Client: The target is small ribosomal subunit protein bS16 from Planctomycetota: MVRIRLKRMGRRHRPFYRINAIDKRQQRDGRVLENLGWYDPIARDESKQVSLKVDRIKHWLSVGAQPSDTVADLLAKHDVIDPEKRAAQRRARVAGKIEKQEAERRAAEEKARADAEAQAKAAAEAAASAGGDAAAEEPGGDG

The starting minibinder is: DVEEVLRIFREEGEKYGIDLLDLEVLFEILAKKYSPKEAVKRIIEYIYRNYRRSRPFRVLLRIVERVYRRLAAQ

Predicted complex (target, then binder):
Amino acid sequence: MVRIRLKRMGRRHRPFYRINAIDKRQQRDGRVLENLGWYDPIARDESKQVSLKVDRIKHWLSVGAQPSDTVADLLAKHDVIDPEKRAAQRRARVAGKIEKQEAERRAAEEKARADAEAQAKAAAEAAASAGGDAAAEEPGGDG
Amino acid sequence: DVEEVLRIFREEGEKYGIDLLDLEVLFEILAKKYSPKEAVKRIIEYIYRNYRRSRPFRVLLRIVERVYRRLAAQ
């Protein structure tokens, strides 16, 4: 699997990033396949904040490379990928996460209800036993 | 109100210079099933699950808790 991600570089107090295509398929730390540009978030001129090898980036995307969220946002900001498609992708991811959270909540509530019913049943049986023991003890205690 | 909550998210996003698209999406989804107050409670949980180690975590919590307090005061 090829991914496109930022690698932080630069001087102390001045972050600077390289944009790399990385092969993650069988390698723990991922091997850099190609440098695709750089990103300088502190550049004074916004037009010089980034350098993108657009044709190379589009090539890697066409063969299934997966950009990180930060790279995807950067590419959308510079119209390398469709900004509306990227926003829809973000919306879909958020929707999936909240649906998972809600499903887990429903499952936990069902389990808690089942546990409460079991505890109530056990408490009722214990109370019935204690009441029966009290009655049996009273007749037997006189002896 | 649904529109009031979305307006607050947009205003706070501009104030802190952060992108609150995720919070707006969450509220739009949850408000279809829950009251605005209950929807915001679930968003707070979402923030703890998904943003706990993120840079804007405390700002996001502050925004959403402010909205929750306004809804609870109604």

Consultant: All structures and binding effects here are computed estimates that only experiments could confirm.

Client: The binder's V25, in helix 2, packs on the target's R91 and V94. Is V to T at position 25 predicted to improve binding?

Consultant: Yes, predicted binding improves, and this variant becomes the incumbent. Threonine keeps both contacts, and the binder's L21 gains one with the target's A87. Threonine has valine's branched shape plus a hydroxyl, which may suit a partly polar patch.

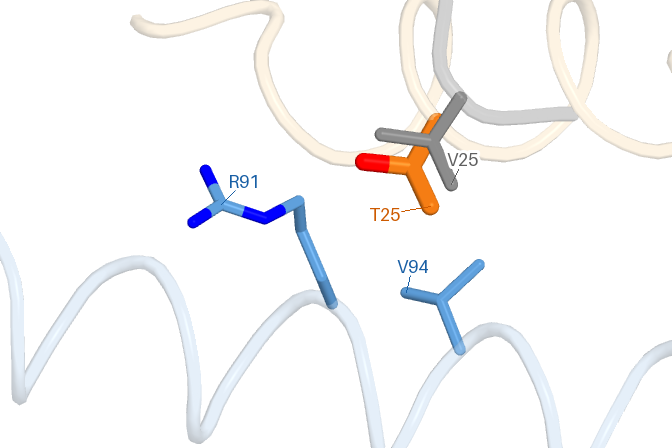
V to T at position 25 beside R91 and V94, with the old side chain gray, the new one orange and target residues blue. The close-ups each come from a single predicted structure, whose polar contacts are dashed; the text goes by what most predictions agree on, which may be fewer bonds.

Client: The binder's K15, in helix 1, has no lasting target contact. Which way does K to R at position 15 shift predicted affinity?

Consultant: Neither way, so the incumbent stays. Arginine keeps the charge and likewise finds no partner.

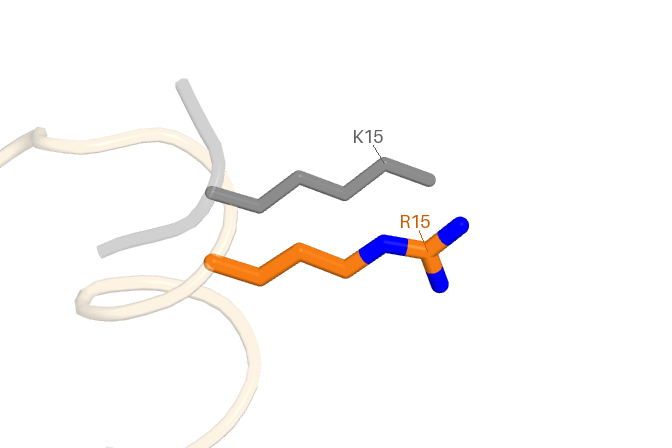
K to R at position 15, with no target residue near enough to draw.

Client: The binder's L30, in helix 2, rests against the target's I98 and E102. Should I expect L to F at position 30 to leave binding intact?

Consultant: Expect a change for the worse. Phenylalanine keeps I98, but both it and the binder's Y34 stop packing on E102. Perhaps this purely nonpolar ring sits awkwardly beside the glutamate.

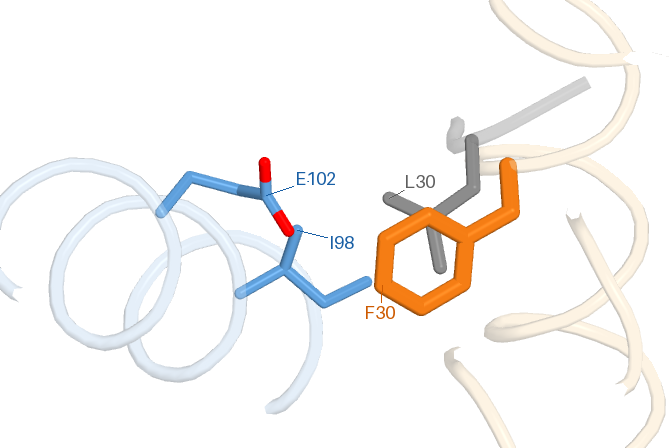
L to F at position 30, with target I98 and E102.

Client: Besides L30 on that patch, the binder has E45 in helix 3, touching the target's Q101 and salt-bridging its R105. Verdict on L to D at position 30 with E to R at position 45?

Consultant: Strongly detrimental in the prediction, with no reliable binding pose. Aspartate would bring negative charge near E102, and arginine positive charge near R105. Either repulsion could be responsible.

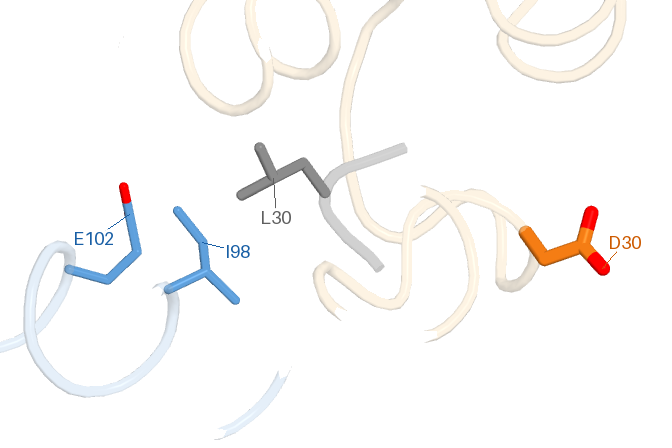
L to D at position 30, overlaid on the incumbent's pose, with target I98 and E102.

Client: The binder's E14, in helix 1, makes no steady contact. Does E to R at position 14 bind better than the incumbent in the model?

Consultant: Yes, modelled binding improves, making this the incumbent. R14 has no steady partner either, but the pose shifts. The binder's D19, L21 and D22 approach the target's D73, while D19 and D22 lose their salt bridges to its R90 and L21 leaves its A87. These contacts do not explain the gain.

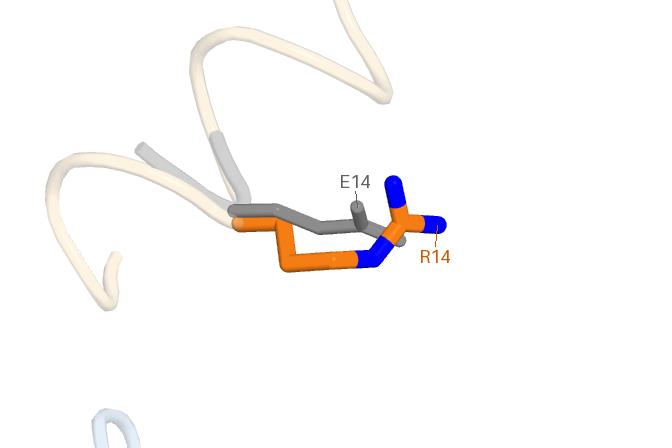
E to R at position 14, with the earlier binder overlaid on the variant's pose and no target residue close enough to show.

Client: The binder's loop residue D19 now lies near the target's D73, and its N50, in helix 3, only grazes the target's K97. Predict the direction for D to N at position 19 with N to E at position 50.

Consultant: Upward; affinity likely rises, and both substitutions join the incumbent. N19 hydrogen-bonds to D73, replacing an encounter between like charges. E50 packs against K97 and forms a salt bridge with it. Both look helpful, though this variant cannot divide the credit.

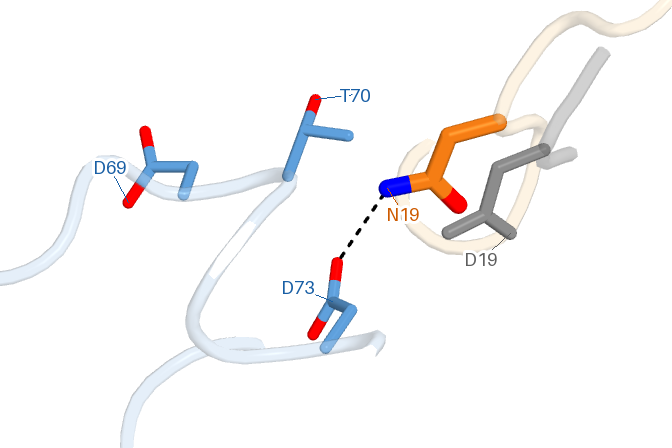
D to N at position 19, with target D69, T70 and D73.

Client: The binder's L26, in helix 2, packs on the target's V94 and I98, while E50 pairs with K97. Would L to F at position 26 with E to L at position 50 change binding?

Consultant: It is predicted to change for the worse. F26 keeps both partners, but L50 has none, and several neighbouring contacts rearrange. The lost salt bridge is a plausible cause, although the larger ring may contribute.

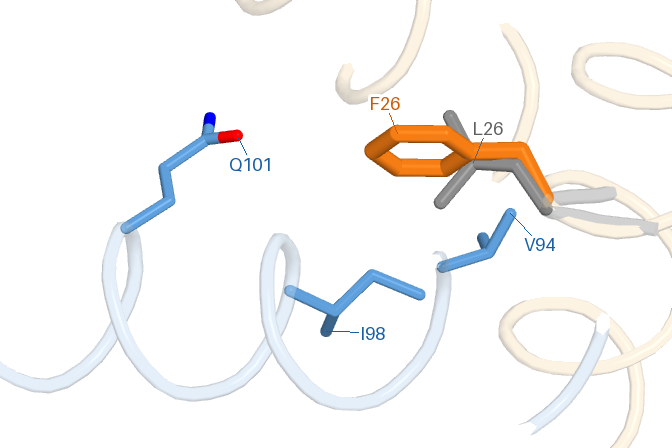
L to F at position 26, with target V94, I98 and Q101.

Client: In the incumbent, L30 packs only on the target's I98. Verdict on L to A at position 30?

Consultant: Neutral, as computed, so leucine stays. Alanine loses the contact, while the binder's I29 picks up the target's V94. Packing from position 30 appears dispensable.

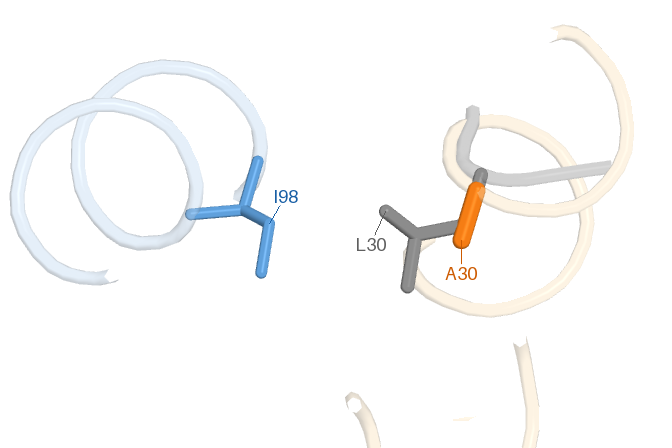
L to A at position 30, with target I98.

Client: The binder's Y34, in a loop, hydrogen-bonds to the target's E102. Is Y to K at position 34 predicted to beat the incumbent?

Consultant: No, predicted binding is on a par. Lysine forms a salt bridge with E102, apparently trading one workable polar contact for another.

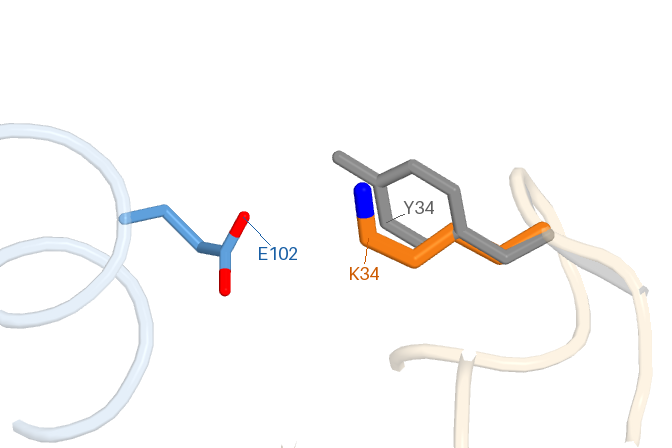
Y to K at position 34, with target E102.

Client: The binder's E45 still touches the target's Q101 and pairs with R105. Where does E to D at position 45 send affinity?

Consultant: In neither direction; it is likely unchanged. The shorter aspartate gives up Q101 but keeps the salt bridge, suggesting that charge matters more than reach here.

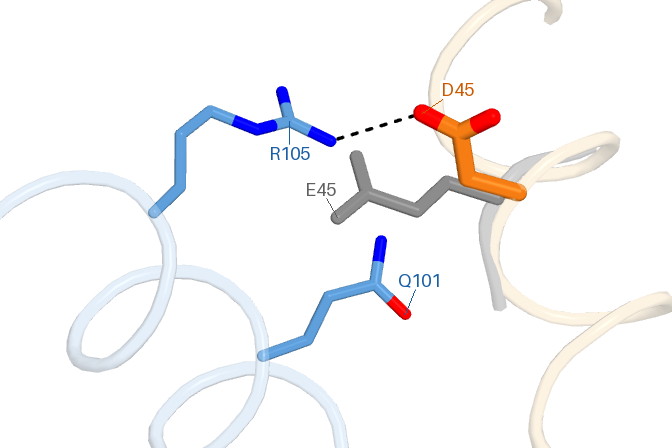
E to D at position 45, with target Q101 and R105.

Client: The binder's E38, in helix 3, has no regular partner on the target. Should E to R at position 38 leave binding intact?

Consultant: It should, by the prediction. Arginine makes no lasting contact either, which probably explains why reversing the charge is tolerated despite small changes nearby.

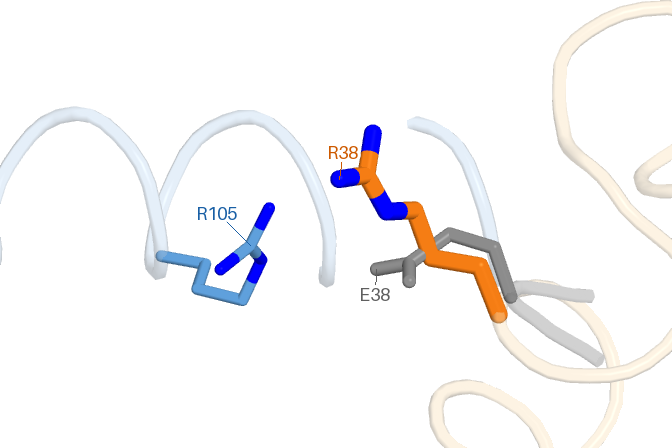
E to R at position 38, with target R105.

Client: In the incumbent, T25 packs on the target's R91 and V94 and also hydrogen-bonds to its R90. Verdict on T to A at position 25?

Consultant: Strongly detrimental to predicted binding. Alanine merely packs on R90, losing the hydrogen bond and both other contacts. The binder's D22 regains a salt bridge with R90, but that does not compensate. Since valine also trails threonine, both the branched shape and the hydroxyl probably count.

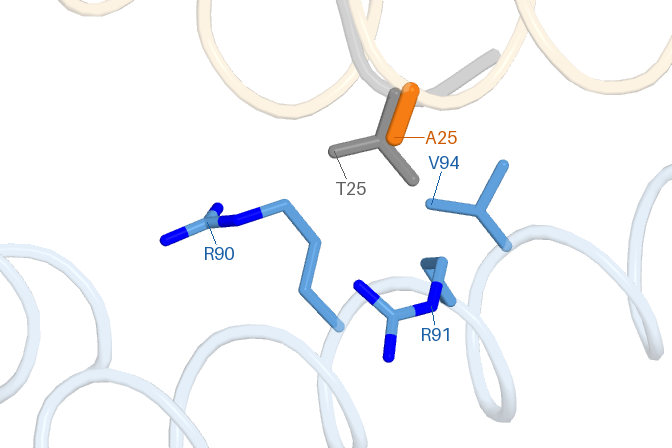
T to A at position 25, with target R90, R91 and V94.

Client: The binder's R42, in helix 3, has a backbone hydrogen bond with the target's Q101 and a salt bridge with E102, and sits near the positive R105. Does R to T at position 42 improve on the incumbent?

Consultant: No, computed binding is about level. Threonine keeps the backbone bond and sheds both the attraction and the repulsion. The binder's K33 takes over pairing with E102, which may cushion the loss.

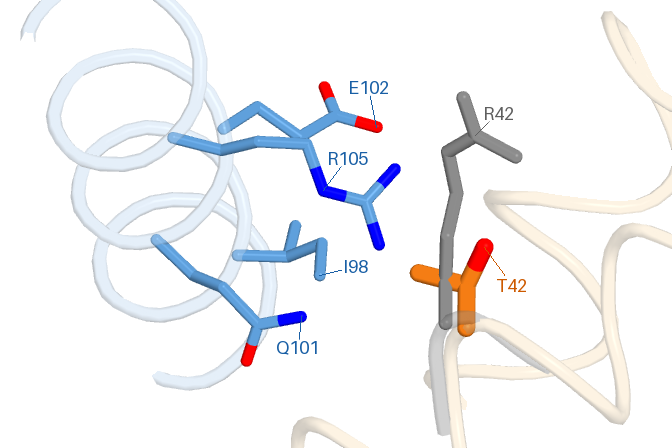
R to T at position 42, with target I98, Q101, E102 and R105.

Client: In the incumbent, R14 forms a salt bridge with the target's E46, and I29, in helix 2, packs on its A95. Which way does affinity move with R to H at position 14 and I to D at position 29?

Consultant: Probably neither way, so neither is kept. H14 packs on the target's I42 and hydrogen-bonds to the backbone of its A43, while D29 pairs with its R91. The new contacts may simply offset the old ones.

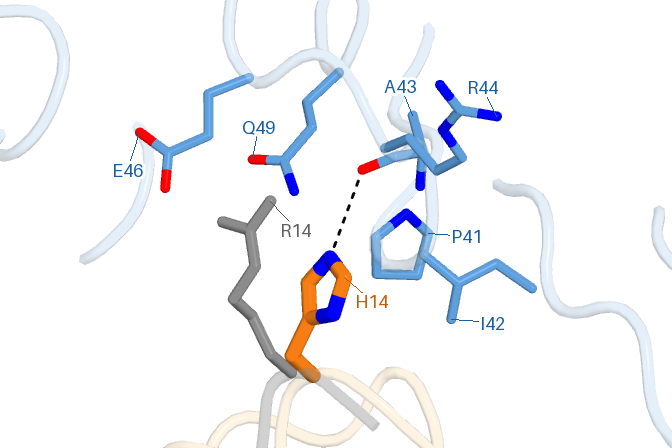
R to H at position 14, with target P41, I42, A43, R44, E46 and Q49.

Client: The binder's K15 now brushes the target's I42, and N19 hydrogen-bonds to D73. Should I expect K to R at position 15 with N to D at position 19 to alter binding?

Consultant: Yes, expect it to weaken. R15 has no steady contact, and D19 again sets a negative charge beside D73. The substitution at 15 is neutral alone, albeit in the earlier pose, so aspartate is the likelier cause.

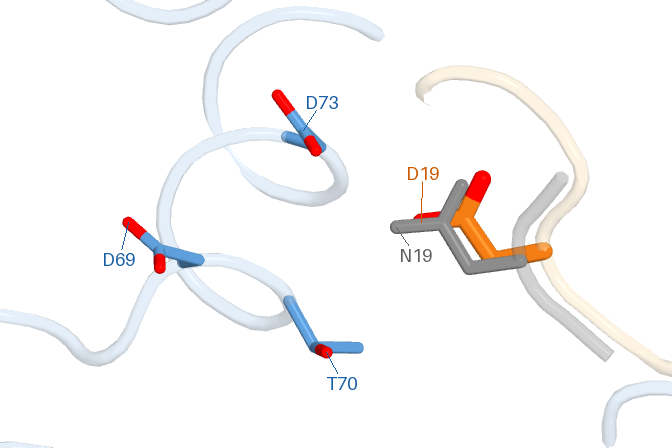
N to D at position 19, with target D69, T70 and D73.

Client: The binder's R42 contacts the target's Q101 and E102, and its E50 both packs and pairs with K97. Verdict on R to Q at position 42 with E to D at position 50?

Consultant: Detrimental in the model. Q42 only skims the target's R105, and D50 keeps the salt bridge without the packing. The binder's Y34 also loses its bond to E102, and E45 and Y46 lose Q101. Threonine at 42 is tolerated and retains Q101, so loosening around that residue may matter, but neither substitution is isolated.

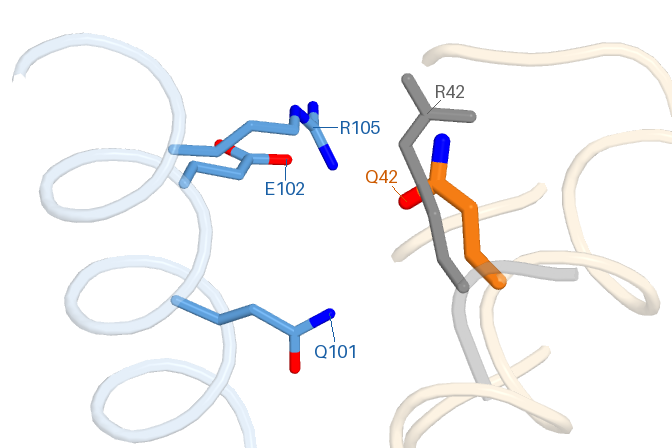
R to Q at position 42, with target Q101, E102 and R105.

Client: In helix 2, the binder's L21 lies against the target's D73 and R90, and L26 against V94 and I98. Does L to Q at both positions 21 and 26 improve predicted binding?

Consultant: No, it declines sharply, and no dependable pose emerges. Polar amides probably replace the leucines' nonpolar packing poorly, though either position could dominate.

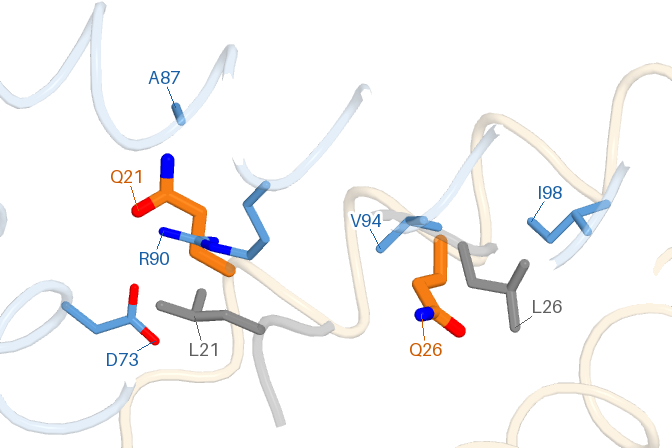
L to Q at positions 21 and 26, with target D73, A87, R90, V94 and I98.

Client: The binder's L26 covers the target's V94 and I98, and L30 also touches I98. Predict the direction for L to I at position 26 with L to Y at position 30.

Consultant: Neither direction; affinity is likely unchanged. I26 preserves both contacts. Y30 packs on I98 and E102 and hydrogen-bonds to Q101 and E102, while the binder's Y34 loses its bond to E102. The hydroxyl may make this ring more acceptable than phenylalanine's, though the pose and position 26 also differ.

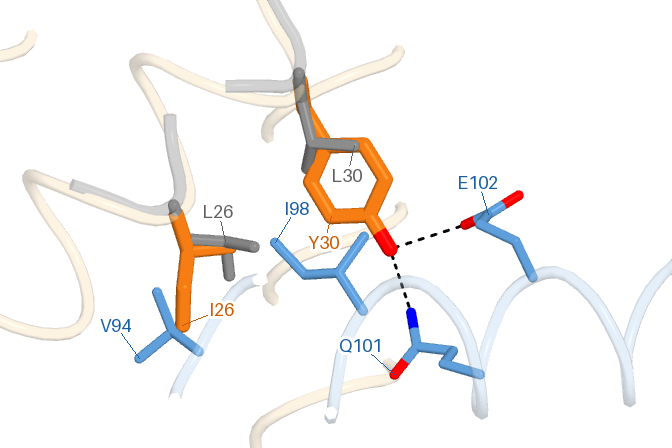
L to I at position 26 and L to Y at position 30, with target V94, I98, Q101 and E102.

Client: Which design is best overall?

Consultant: The incumbent, carrying E to R at position 14, D to N at 19, V to T at 25 and N to E at 50. It is predicted to bind far better than the start, with a confidently modelled interface: DVEEVLRIFREEGRKYGINLLDLETLFEILAKKYSPKEAVKRIIEYIYREYRRSRPFRVLLRIVERVYRRLAAQ

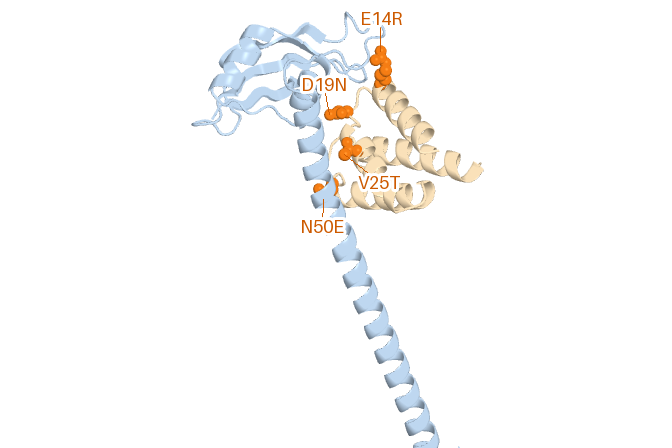
The final complex, with the target pale blue, the binder pale orange and side chains that differ from the start as orange spheres.

Client: What does this target want from a binder?

Consultant: The predictions favor nonpolar packing along the target's helix from R90 to I98, flanked by matched polar groups. On the binder, that means leucine at 21, leucine or perhaps isoleucine at 26, and threonine at 25, which has the clearest individual support. Around them, they favor asparagine at 19 facing the target's D73, glutamate at 50 facing K97, an acid at 45 facing R105, and arginine over glutamate at 14, near E46. Binder positions 15, 34, 38 and 42 each tolerate an alternative, and 30 accepts alanine.

They disfavor alanine at 25 and phenylalanine at 30. On evidence from paired substitutions, they also argue against making 21 and 26 polar together, shortening or neutralizing the acid at 50, and placing like charges beside the target's D73, E102 or R105.